The starting design is a 94-residue minibinder modelled against the translational regulator CsrA from Bacillaceae. Its first strand pairs with the target's N-terminal strand, while its first helix lies against a neighbouring target helix.

Target: MLIVGREIGQSVIIGDDIKVTVLQIQYKLKVDIDAPKNIRISYEKQITPRINQLKKRAQIIGETIAIGEDIKVTILQTESGLLRYAIDAPKEISIYREELINNRSLHKHNCLPTF

Starting design: SEEEKESNRIIDDLFDIADKFDPDIWINDDGSINVTFIEGGYTVLTFRLTPKGRVVIVVRRDSSRVRRALRELLRLARKFRKPVEVRFEPLPNQ

Binder I25 and I27 make backbone hydrogen bonds with target I3 and M1, and binder F15 rests against target I3, L54 and R84. Around them, four binder aspartates form salt bridges with target arginines. All structures and outcomes here come from computation, not from experiments.

## Round 1: D19→R

Problem: Does D19→R improve or worsen binding?

Solution: It greatly worsens predicted binding. D19, on the binder's first helix, forms a salt bridge with target R84. With arginine there, the binder cannot be placed reliably, so its new contacts are unknown. Repulsion between the two positive charges is a plausible cause. D19 stays.

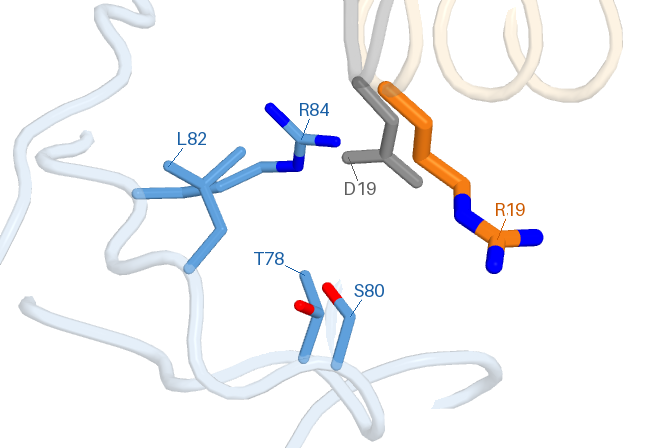
D19→R near target T78, S80, L82 and R84, with the old side chain in gray, the new one in orange and target residues in blue. In every panel, a dashed line is a polar contact in that particular model; the text goes by what most predictions agree on, which may be fewer bonds.

## Round 2: I27→Y

Problem: Is I27→Y good or bad news for binding?

Solution: Bad news, according to the prediction. On the binder's first strand, both residues bond to the backbone of target M1 and touch target I3 and R50. Tyrosine adds packing against target M1, yet its ring may suit this site less well than compact isoleucine. I27 stays.

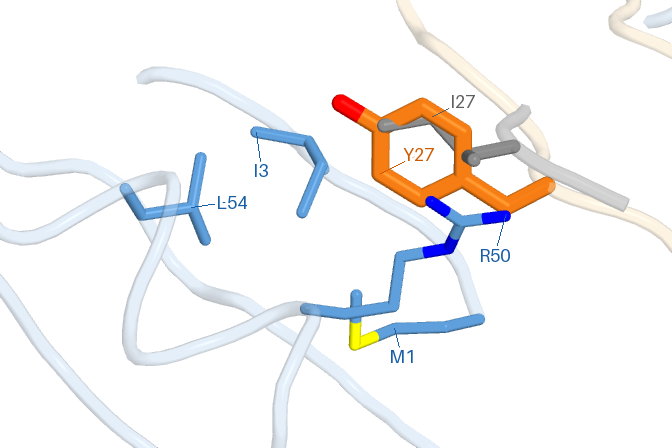
I27→Y beside target M1, I3, R50 and L54.

## Round 3: N34→Y

Problem: Is the N34→Y variant expected to keep, gain or lose binding?

Solution: It is expected to keep it. N34, on the binder's second strand, only grazes target P113, and tyrosine finds no lasting partner. The mutation is not carried forward.

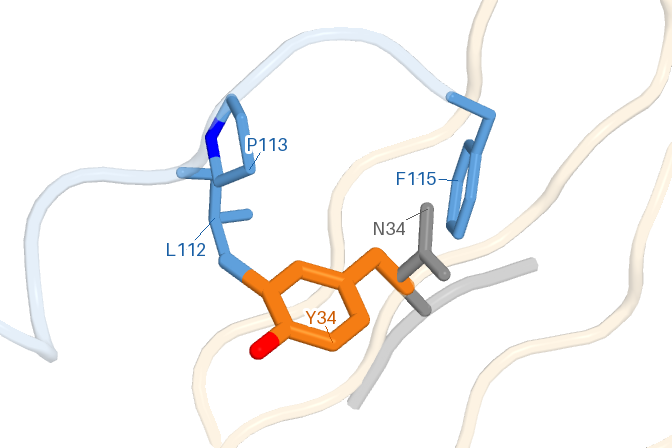
N34→Y near target L112, P113 and F115.

## Round 4: D22→N

Problem: How does D22→N change binding?

Solution: It strongly boosts predicted binding. This binder loop residue gives up its salt bridge with target R97 but keeps its backbone hydrogen bond to it. Asparagine also settles against target G5 and bonds to its backbone. An amide can donate a hydrogen bond where a carboxylate cannot, which may explain the gain. This becomes the best design so far.

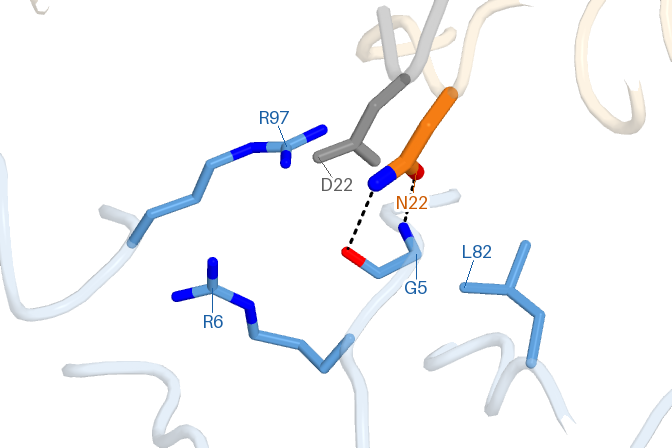
D22→N among target G5, R6, L82 and R97.

## Round 5: D19→M

Problem: Consider D19→M. Does it raise, lower or preserve binding?

Solution: It lowers modelled binding. Methionine trades the salt bridge with target R84 for packing against target R57 and T78. The binder shifts, losing backbone hydrogen bonds from its F15 to target R84 and from its N22 to target R97. Together with the arginine variant, this suggests that the negative charge helps anchor the helix. D19 stays.

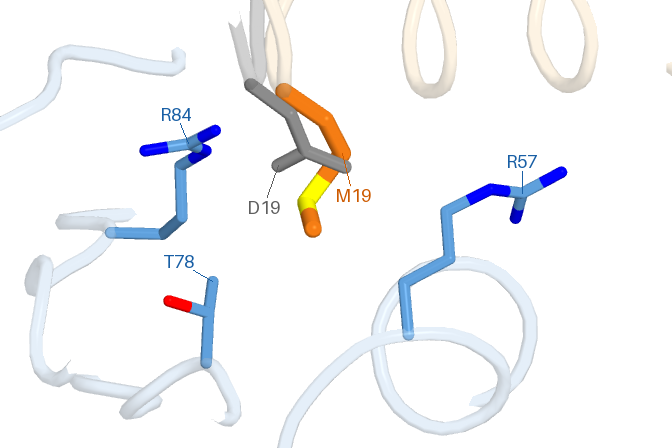
D19→M near target R57, T78 and R84.

## Round 6: D24→N

Problem: Should D24→N count as a gain of binding, a loss or neither?

Solution: A predicted loss. D24, on the binder's first strand, forms a salt bridge with target R97, whereas neutral asparagine just leans on target V4. The swap that helps at position 22 hurts here, perhaps because no new hydrogen bond makes up for the charge. D24 stays.

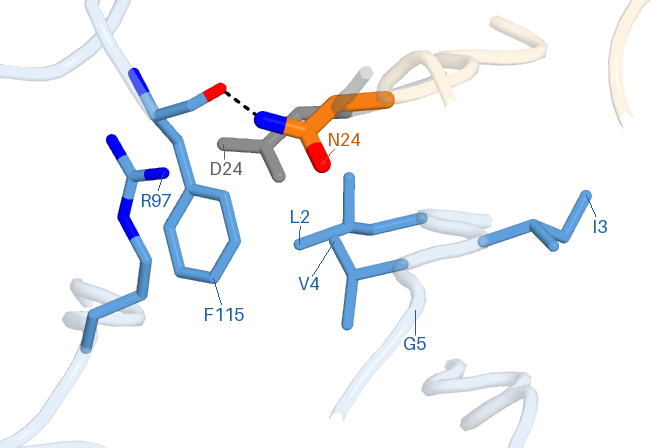
D24→N with target L2, V4 and R97 among its neighbours.

## Round 7: I38→Y

Problem: Does I38→Y improve or worsen binding?

Solution: It improves predicted binding. From the binder's second strand, isoleucine touches only target L100, while tyrosine reaches target R97 too. Aromatic rings pack well against both leucine and arginine, so spanning the pair probably helps. Y38 joins the best design so far.

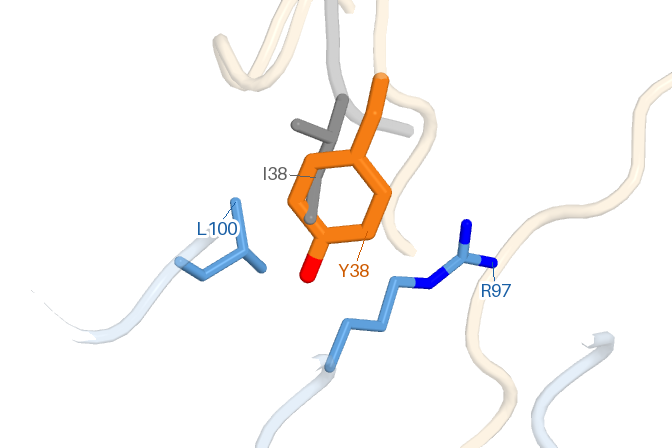
I38→Y beside target R97 and L100.

## Round 8: R9→E

Problem: Is R9→E good or bad news for binding?

Solution: Neither, as computed. At this position on the binder's first helix, neither side chain makes lasting contact with the target, which probably explains why a charge reversal is tolerated. R9 stays.

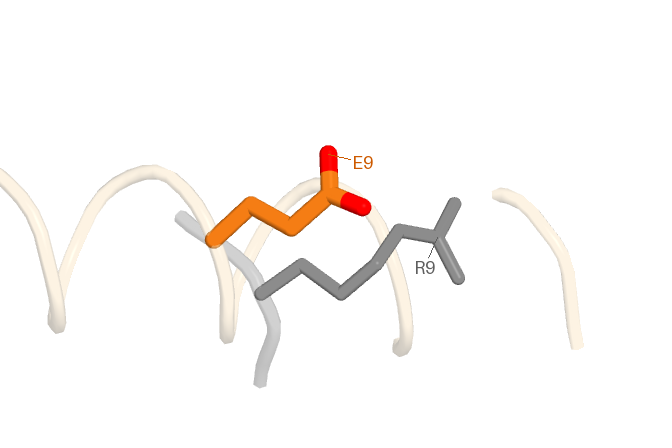
R9→E, with no target residue close enough to be drawn.

## Round 9: G41→I

Problem: Is the G41→I variant expected to keep, gain or lose binding?

Solution: It is expected to gain binding. Glycine in this binder loop hardly reaches target L100. Isoleucine nestles against target L100 and N103, and its backbone hydrogen-bonds to target H107. The added side chain seems to cover surface that glycine leaves unused. I41 is carried forward.

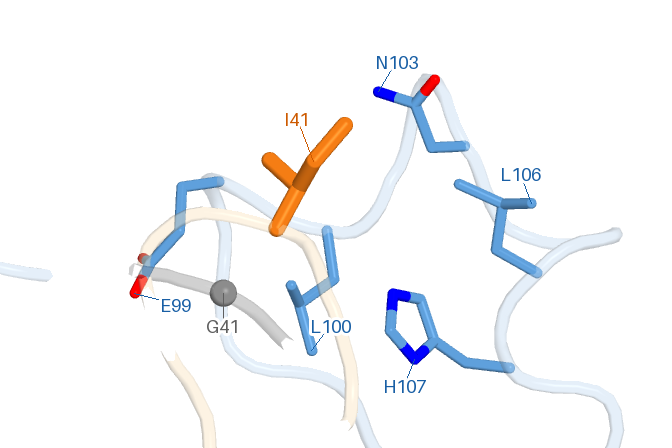
G41→I near target E99, L100, N103, L106 and H107.

## Round 10: D24→Q

Problem: How does D24→Q change binding?

Solution: It sharply erodes predicted binding. Glutamine retains the packing that binder D24 now has against target L2 and V4, but loses the salt bridge with target R97. Two neutral amides of different lengths both fall short, pointing to charge as the key feature. D24 stays.

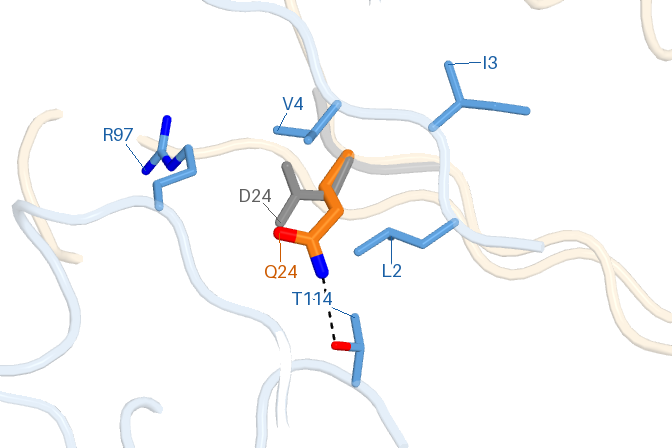
D24→Q among target L2, I3, V4, R97 and T114.

## Round 11: F15→Y

Problem: Consider F15→Y. Does it raise, lower or preserve binding?

Solution: It preserves modelled binding. On the binder's first helix, both residues touch target I3, Q53 and L54 and make a backbone hydrogen bond to target R84. Tyrosine adds packing against target R57 and R84, with no clear benefit. F15 stays for this round.

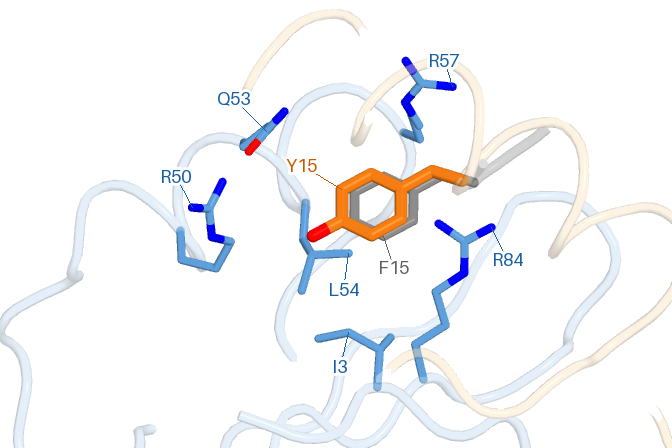
F15→Y among target I3, Q53, L54, R57 and R84.

## Round 12: N8→H

Problem: Should N8→H count as a gain of binding, a loss or neither?

Solution: Neither, in the prediction. On the binder's first helix, histidine gives up a hydrogen bond with target R50, keeps the backbone bond to target Q53 and adds packing there. The changes may roughly cancel. N8 stays.

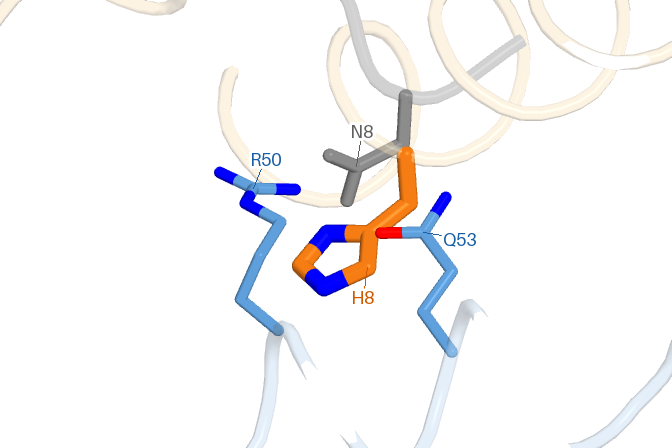
N8→H beside target R50 and Q53.

## Round 13: R48→E

Problem: Does R48→E improve or worsen binding?

Solution: Neither; the computed effect is about neutral. R48, on the binder's third strand, rests against target F115, while glutamate has no consistent partner. This contact with the target's last residue apparently contributes little. R48 stays.

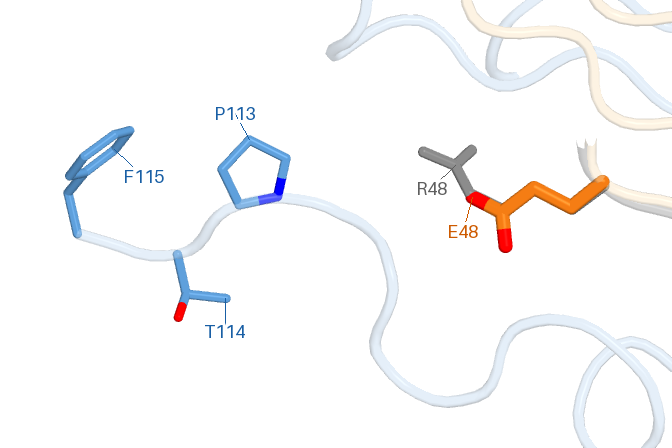
R48→E near target P113, T114 and F115.

## Round 14: F15→L/W26→L/V56→I

Problem: Is F15→L/W26→L/V56→I good or bad news for binding?

Solution: Good news, according to the prediction. On the binder's first helix, L15 lets go of target I3 and Q53, sits against target L54 and R84, and keeps its backbone bond to the latter. On the first strand, binder L26 holds target L2 but loses tryptophan's contact with target I95. On the fourth strand, binder I56 touches target F115, as valine does.

The contacts offer no clear explanation, and no single mutation can take the credit. All three enter the best design so far.

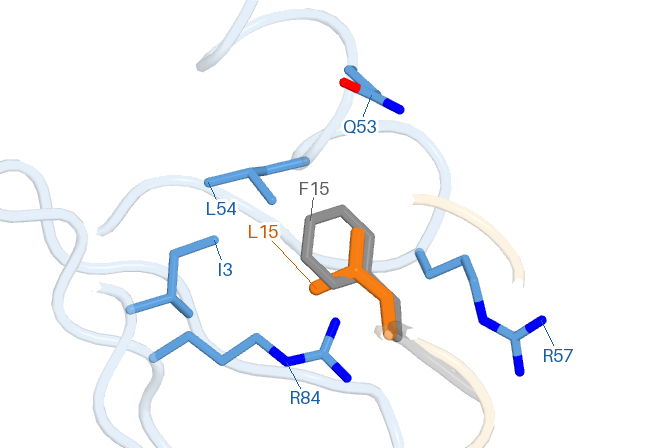
F15→L among target I3, Q53, L54, R57 and R84.

## Round 15: R87→L

Problem: Is the R87→L variant expected to keep, gain or lose binding?

Solution: It is expected to keep it. R87, on the binder's fifth strand, lies against target F115. Leucine loses that contact, while binder N22 gains a hydrogen bond to target R97. As at binder position 48, the arginine seems dispensable, but with no gain R87 stays.

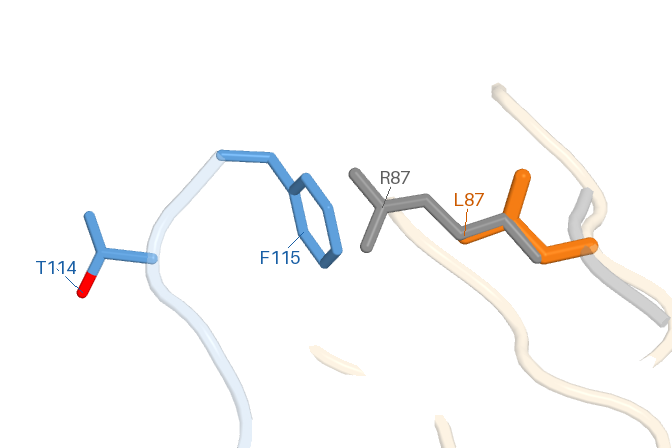
R87→L near target T114 and F115.

## Round 16: D16→A

Problem: How does D16→A change binding?

Solution: It leaves predicted binding about as is. D16, on the binder's first helix, forms a salt bridge with target R57, which alanine merely brushes. Meanwhile, binder N22 gains contacts with target L82 and R97. Either these compensate or the bridge matters little. D16 stays.

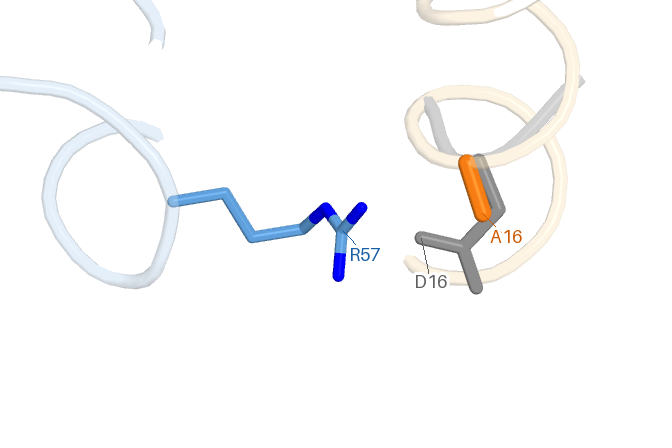
D16→A beside target R57.

## What the target wants

The best design overall carries F15→L/D22→N/W26→L/I38→Y/G41→I/V56→I. It is predicted to bind far better than the start, and its interface is modelled with confidence.

Final design: SEEEKESNRIIDDLLDIADKFNPDILINDDGSINVTFYEGIYTVLTFRLTPKGRVIIVVRRDSSRVRRALRELLRLARKFRKPVEVRFEPLPNQ

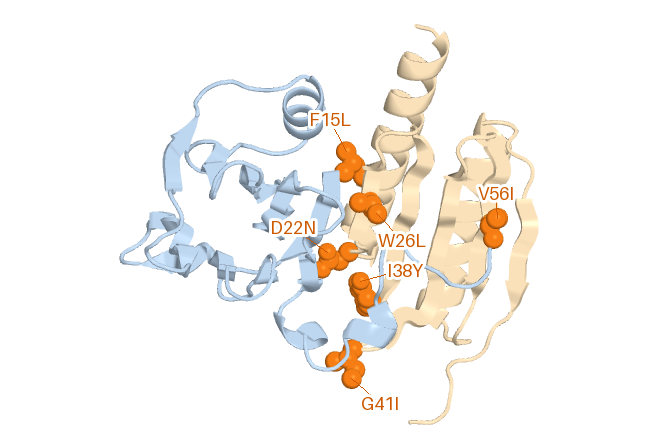
The final complex, with the target in pale blue, the binder in pale orange and side chains that differ from the start as orange spheres.

The predictions favor a binder that pairs its I25 and I27 backbone with the target's first strand and places aspartates at 19 and 24, facing target R84 and R97. At binder position 22 they prefer a neutral amide that can bond to the backbone of target G5. Around target L100 they reward fuller packing, from an aromatic ring at binder position 38 and a branched hydrophobic side chain at 41. Binder leucines at 15 and 26 and isoleucine at 56 are supported only as a set.

The changes to avoid, on these predictions, are removing the negative charge at binder position 19 or 24 and putting a bulky tyrosine at 27. The substitutions tried at binder positions 8, 9, 16, 34, 48 and 87 make little difference. Extra contacts alone do not promise better predicted binding, and each salt bridge has to be judged in its own surroundings.